Substitutions in a nanobody directed against a Vibrio N-acetyltransferase family protein

The nanobody covered a surface of its target, a Vibrio N-acetyltransferase family protein, built mainly from β-strands and neighbouring loops. Aliphatic and aromatic side chains lay there alongside polar and basic ones, and the binder met them with all three complementarity-determining regions (CDRs) and part of its framework. All structures and binding changes described here were computed, and none was measured.

Target sequence: SLFSSTTKYQLYVATENGVLLGFACSQQYRAISAFDDTVEVTVYLAQEAKGKGLGSKLYTQLFSSIRAYGVHRVLSGVALPNDASVALHKRFGFREVGVFNEYAKKHGQYISSVWLEKAFNVESAL

Starting nanobody sequence: QVQLQESGGGLVQAGGSLRLSCAASGTIYEPEVMGWYRQAPGKERELVAGITSGGVTVYADSVKGRFTISRDNAKNTVYLQMNSLKPEDTAVYYCAVFLLPDPRSGIFPTYWGQGTQVTVSS

Co-folded model of the target and the binder:
Amino acid sequence: SLFSSTTKYQLYVATENGVLLGFACSQQYRAISAFDDTVEVTVYLAQEAKGKGLGSKLYTQLFSSIRAYGVHRVLSGVALPNDASVALHKRFGFREVGVFNEYAKKHGQYISSVWLEKAFNVESAL
Amino acid sequence: QVQLQESGGGLVQAGGSLRLSCAASGTIYEPEVMGWYRQAPGKERELVAGITSGGVTVYADSVKGRFTISRDNAKNTVYLQMNSLKPEDTAVYYCAVFLLPDPRSGIFPTYWGQGTQVTVSS
């Protein structure tokens, strides 16, 4: 088993037969105290992990583990195109907020991202 | 084209320390997650420690409090400081990186180093 941090910032790594299959993490959105109750999350899967439901398992574990730490909103940026990741996020209650067009550059190519938001405060409202 | 170069393994007495390094080269992408795995004879490869580009870490229960992972994002290099070593830590240690995918291909590339032997004698 793996030991993760005891804060709202956690990393889960999936390995099978010595092969890295993917990860999910929660990270600080911005180093400004006004944003302390907002986290940014990321999930990535290796080619070998496709079609196995791993993204859902990683996010289930991640969201369960951060529930106790006062997280109010969860943000995720998904580089486009990536229909599978967008679909995964929507299944977990994220909704699209908007697209940043060509705001990053990798391999000499400009890359767009869609940004999604999940409300996380329902449990604290009892 | 990603190449991983590991260093820092060796033979050490129980209670001693070693520091492993792994530099990633040959890519213009910064690795999103870097980490260390180990494989002892007759056992499956297991995660020892991982770290994101933002500094979020995870450790195996067996090494918590004794090992520290860190990274230098400018150099794409990950380190594992191993203190209070035990014979049970004897294994081949592998560096692993997980890169952000190229959106055009949809491939989530992962890369492994060739491994470095750590042997802890009693």

Residues are numbered sequentially along each chain, without an antibody numbering scheme. The starting design served as the first running best.

Variant 1. V33L/G50Q altered Val33 in CDR1, which rested on target Phe23, and Gly50 in CDR2, which grazed target Leu11. Relative to the running best, the pair was predicted to bind far worse and was dropped. The variant could not be placed reliably on the target, so its contacts were unknown and neither substitution could be singled out.

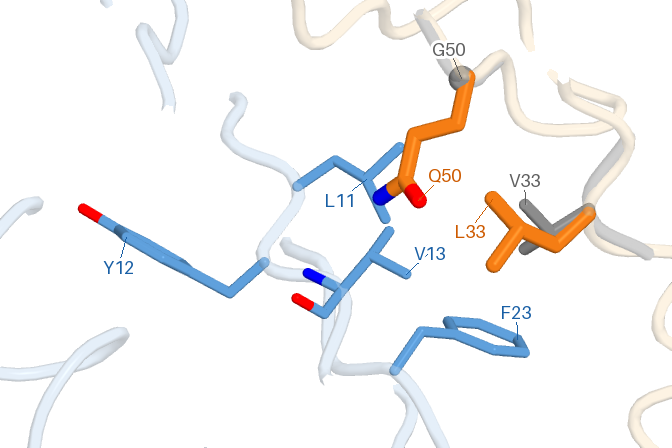
V33L/G50Q laid onto the earlier design's pose, with old side chains gray, new ones orange, and target Leu11, Tyr12, Val13 and Phe23 blue. Each close-up shows one of several predicted models, with close polar atoms joined by dashes; the discussion ignores those that don't recur across predictions.

Variant 2. V56H replaced a CDR2 valine lying against target Tyr9, Gln10 and Leu11. In the model it seemed to hurt binding severely, and it was discarded. No dependable binding geometry emerged. A larger, more polar imidazole may fit poorly where a compact nonpolar side chain had lain along the strand.

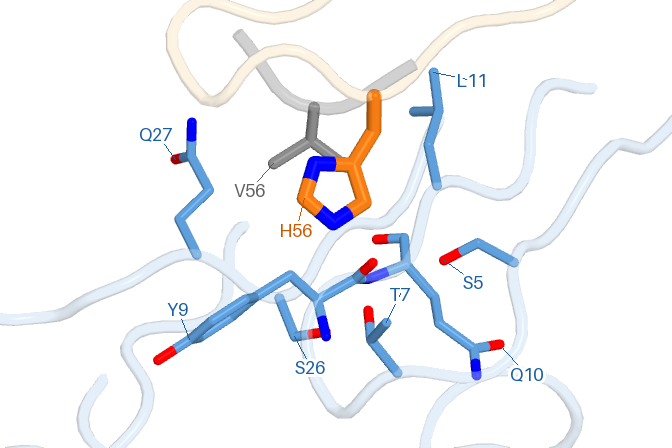
V56H beside target Tyr9, Gln10, Leu11 and Gln27.

Variant 3. F98M/F108V exchanged two CDR3 aromatics: Phe98, which touched target Leu20, and Phe108, which covered target Tyr44, Leu45 and Ala46. Engineered into the running best, the pair roughly preserved predicted binding and was not adopted. Met98 reached target Leu20, Gly22 and Phe23, while Val108 kept Tyr44 and Leu45. The two effects may have been small or may have cancelled.

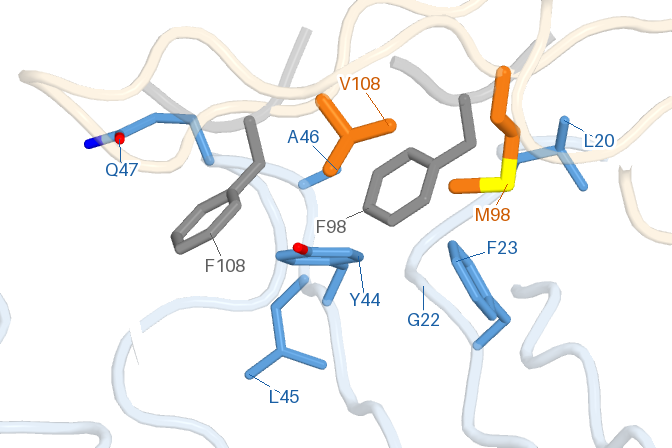
F98M/F108V with target Leu20, Phe23, Tyr44 and Leu45.

Variant 4. F98L/P101E changed Phe98, on target Leu20, and CDR3 Pro101, on target Tyr44. The net result was greatly improved predicted binding, and this became the running best. Leu98 settled against target Phe23, Tyr44 and Ala46, whereas Glu101 had no lasting partner. Binder Glu32 gained contact with target Tyr44 and a salt bridge to Lys106, although binder Leu100 left Tyr44. Leucine may fit the nonpolar patch better, and removing proline may have relaxed the loop, but the two were not separated.

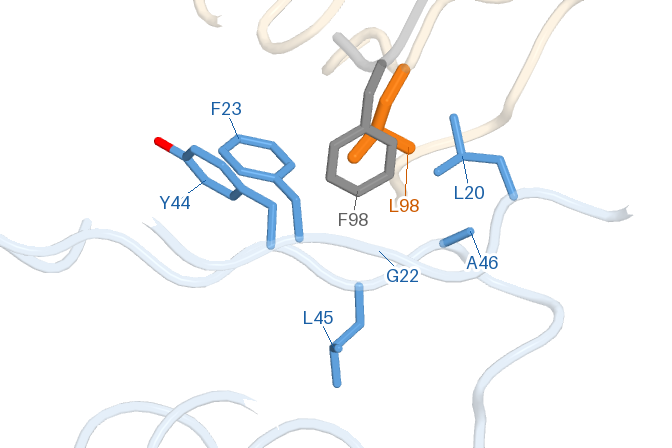
F98L among target Leu20, Phe23, Tyr44 and Ala46.

Variant 5. L98W/T110F enlarged Leu98, on target Phe23, Tyr44 and Ala46, and CDR3 Thr110, on target Leu20. Given these substitutions, the binder was expected to bind far worse, and they were rejected. Trp98 spread over target Leu20 through Phe23, Tyr44 and Leu45, and Phe110 stayed on Leu20. However, binder Arg45 lost its hydrogen bond to the target Gly18 backbone, and binder Thr52 and Trp112 left target Phe23 and Val19, respectively. The added bulk plausibly displaced the surrounding interface.

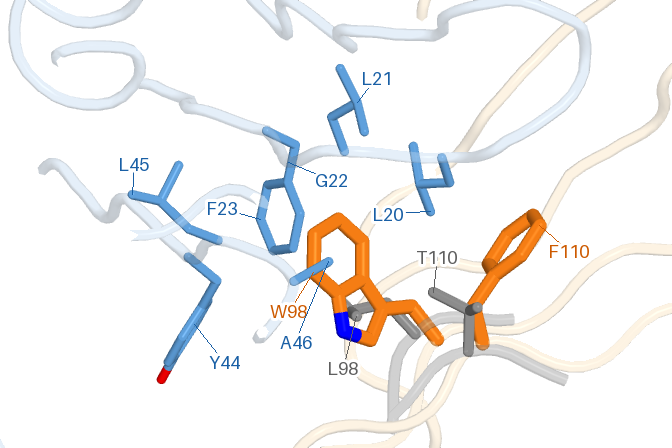
L98W/T110F with target Leu20, Leu21, Phe23 and Tyr44.

Variant 6. G54R/F108V replaced CDR2 Gly54, in marginal contact with target Gln27, and Phe108, on target Tyr44 and Leu45. Relative to the running best, it was predicted to bind better, and both substitutions were carried forward. Arg54 lay on target Gln27, hydrogen-bonded to the Gln28 backbone and formed a salt bridge with Glu40. Val108 kept target Tyr44 and made a main-chain hydrogen bond with Leu45. Either set of contacts could have outweighed the loss of the salt bridge from binder Glu32 to target Lys106.

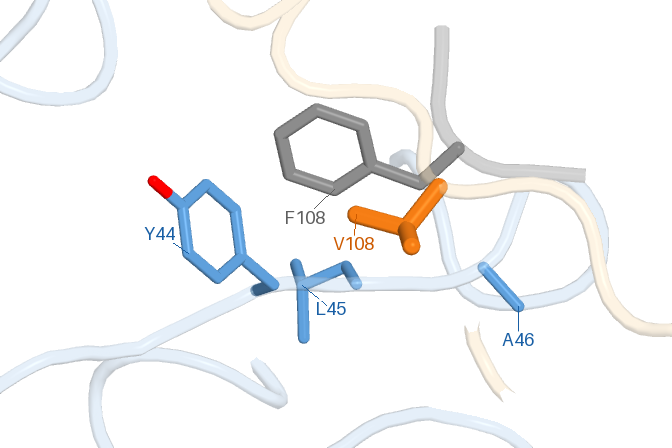
F108V beside target Tyr44, Leu45 and Ala46.

Variant 7. E101I altered Glu101, whose backbone hydrogen-bonded to target His107. It seemed binding-neutral in the model and was not retained. Ile101 only brushed His107, and binder Tyr29 lost its hydrogen bond to that residue's backbone, while binder Ile28 gained contact with the histidine. The glutamate's charge therefore appeared dispensable.

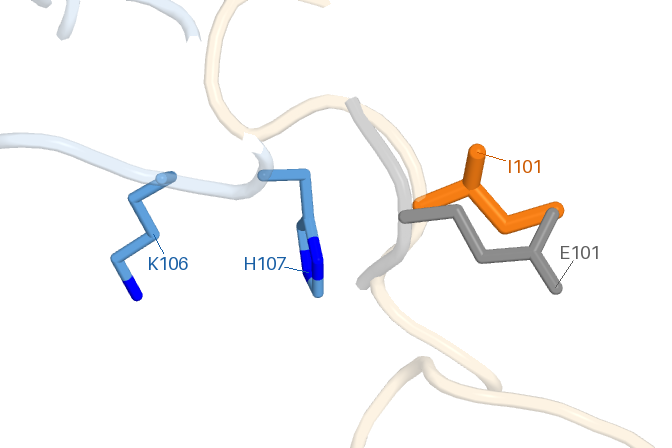
E101I near target Lys106 and His107.

Variant 8. T110L replaced the threonine resting on target Leu20. Introduced into the running best, it loosened predicted binding, so Thr110 stayed. Leu110 still touched Leu20, but the hydrogen bond from binder Arg45 to target Gly18 disappeared, as in variant 5. Larger side chains here may shift the framework away from that target loop.

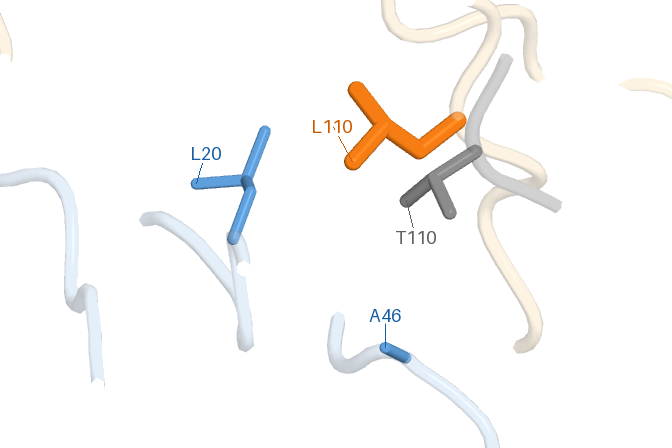
T110L with target Leu20 and Ala46.

Variant 9. G50V/V58L enlarged two CDR2 residues at target Leu11, which Gly50 skimmed and Val58 pressed against. The overall prediction was poorer binding, and the pair was set aside. Val50 met Leu11, and Leu58 reached target Leu2, Phe3, Ser4, Leu11 and Val13. These added contacts did not explain the decline.

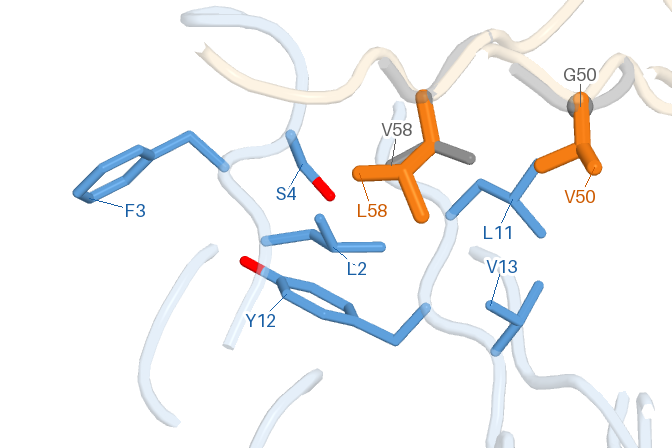
G50V/V58L with target Leu2, Phe3, Ser4, Leu11 and Val13.

Variant 10. P103T changed a CDR3 proline seated against target Ala79, Lys106 and Ile111. With it, the binder was expected to bind worse, and proline was kept. Thr103 held only Ala79, and the adjacent binder Arg104 lost target Leu80 and Ile111. The proline ring probably supplied both nonpolar surface and a backbone shape that positioned its neighbour.

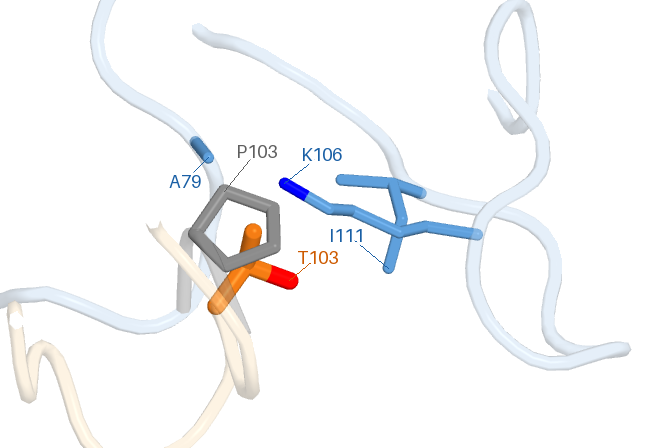
P103T against target Ala79, Lys106 and Ile111.

Variant 11. L98A/E101I shortened Leu98, then on target Leu20 and Phe23, and replaced Glu101, bonded through its backbone to target His107. Compared with the running best, it was predicted to bind worse and was dropped. Ala98 scarcely reached either partner, while Ile101 kept the hydrogen bond and leaned on His107. Because E101I alone had been neutral, lost hydrophobic packing at position 98 was the likely cause.

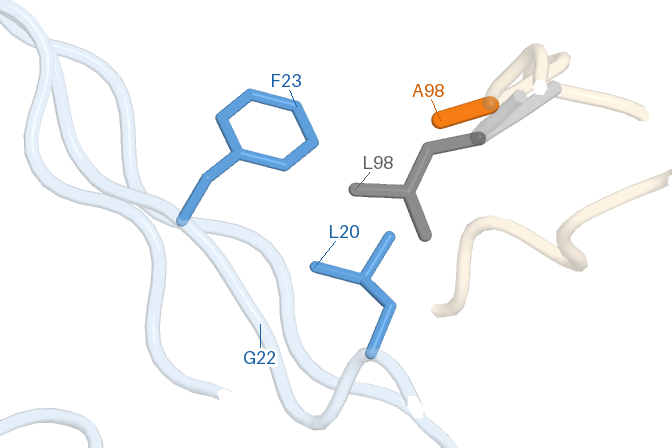
L98A facing target Leu20, Gly22 and Phe23.

Variant 12. L100M replaced a CDR3 leucine that touched target Tyr44 and hydrogen-bonded through its backbone to target Lys106. Computed binding seemed essentially unchanged, and the running best stood. Met100 kept both interactions, suggesting that a similarly sized nonpolar side chain served equally well.

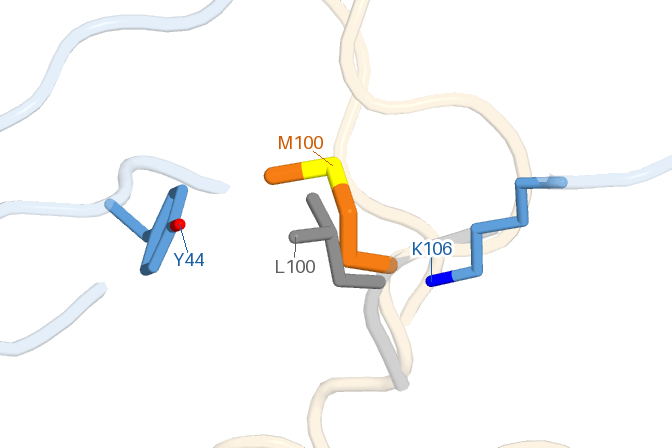
L100M with target Tyr44 and Lys106.

Variant 13. V33L lengthened the CDR1 valine on target Phe23. Built into the running best, it tightened predicted binding and was carried forward. Leu33 spanned target Leu11, Val13, Leu20 and Phe23, probably filling this hydrophobic patch more completely. Binder framework Glu44 also gained a hydrogen bond to the target Asn17 backbone, although some CDR2 and CDR3 contacts were lost. This implicated G50Q in the result of variant 1, with the caveat that the surrounding sequence had since changed.

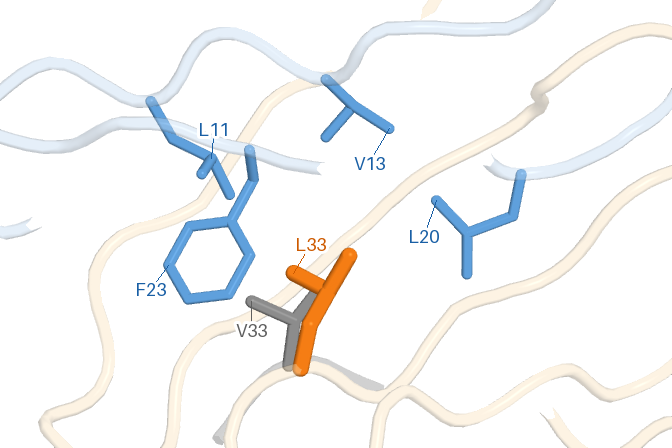
V33L among target Leu11, Val13, Leu20 and Phe23.

Variant 14. R54G/E101V replaced Arg54, which lay on target Gln27 and paired with Glu40, and Glu101, bonded through its backbone to target His107. On balance, predicted binding was unaffected, and the pair was not adopted. Gly54 hardly reached Gln27, while Val101 kept the backbone bond. Unless valine compensated, the salt bridge contributed little, so the gain in variant 6 could not safely be assigned to arginine.

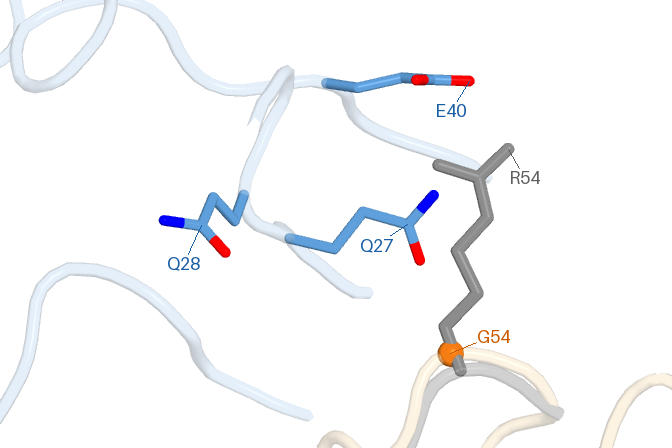
R54G beside target Gln27, Gln28 and Glu40.

Variant 15. E32W replaced a CDR1 glutamate lying against target Phe23 and Tyr44. Given tryptophan here, the binder was expected to bind far worse, and Glu32 was retained. Trp32 touched the same two rings, but binder Glu44 lost its bond to target Asn17, and binder Thr52 and Trp112 left target Phe23 and Val19. Despite some regained CDR2 contacts, the bulky indole may have disturbed the binder's seating.

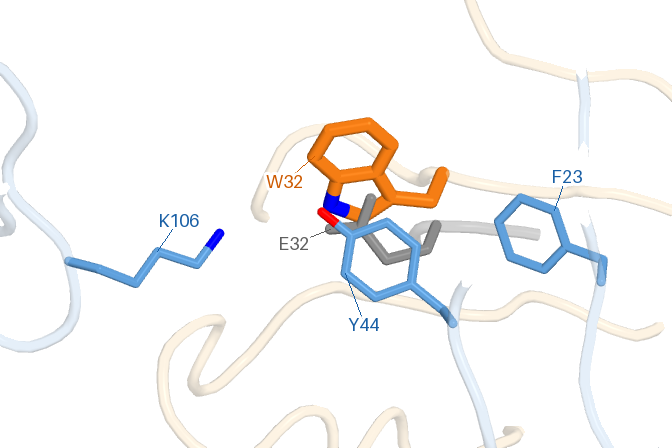
E32W with target Phe23, Tyr44 and Lys106.

The best design overall was variant 13, carrying V33L/G54R/F98L/P101E/F108V. It was predicted to bind far better than the starting nanobody, and its interface was modelled with confidence.

Final sequence: QVQLQESGGGLVQAGGSLRLSCAASGTIYEPELMGWYRQAPGKERELVAGITSRGVTVYADSVKGRFTISRDNAKNTVYLQMNSLKPEDTAVYYCAVLLLEDPRSGIVPTYWGQGTQVTVSS

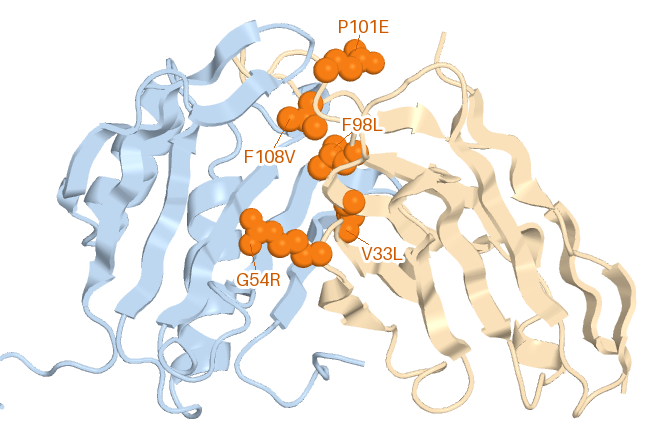
The final complex, with the target pale blue, the binder pale orange and the V33L/G54R/F98L/P101E/F108V side chains as orange spheres.

The predictions favored medium-sized aliphatic side chains over the target's nonpolar strand surface of Leu11, Val13, Leu20, Phe23 and Tyr44. In the binder, this meant leucine at 33 and 98 and leucine or methionine at 100, with valine sufficient at 108. They also favored keeping binder Glu32, Val56, Pro103 and Thr110, and probably Gly50 and Val58, which were changed only in pairs. Position 101 bonded through its backbone and tolerated glutamate, isoleucine or valine, while arginine at 54 appeared optional. The changes to avoid were added bulk at 32 or 110, histidine at 56, threonine at 103, alanine at 98, and probably tryptophan at 98 or enlargement at 50. Larger side chains tended to fare worse when the framework lost contacts with target Asn17 to Val19.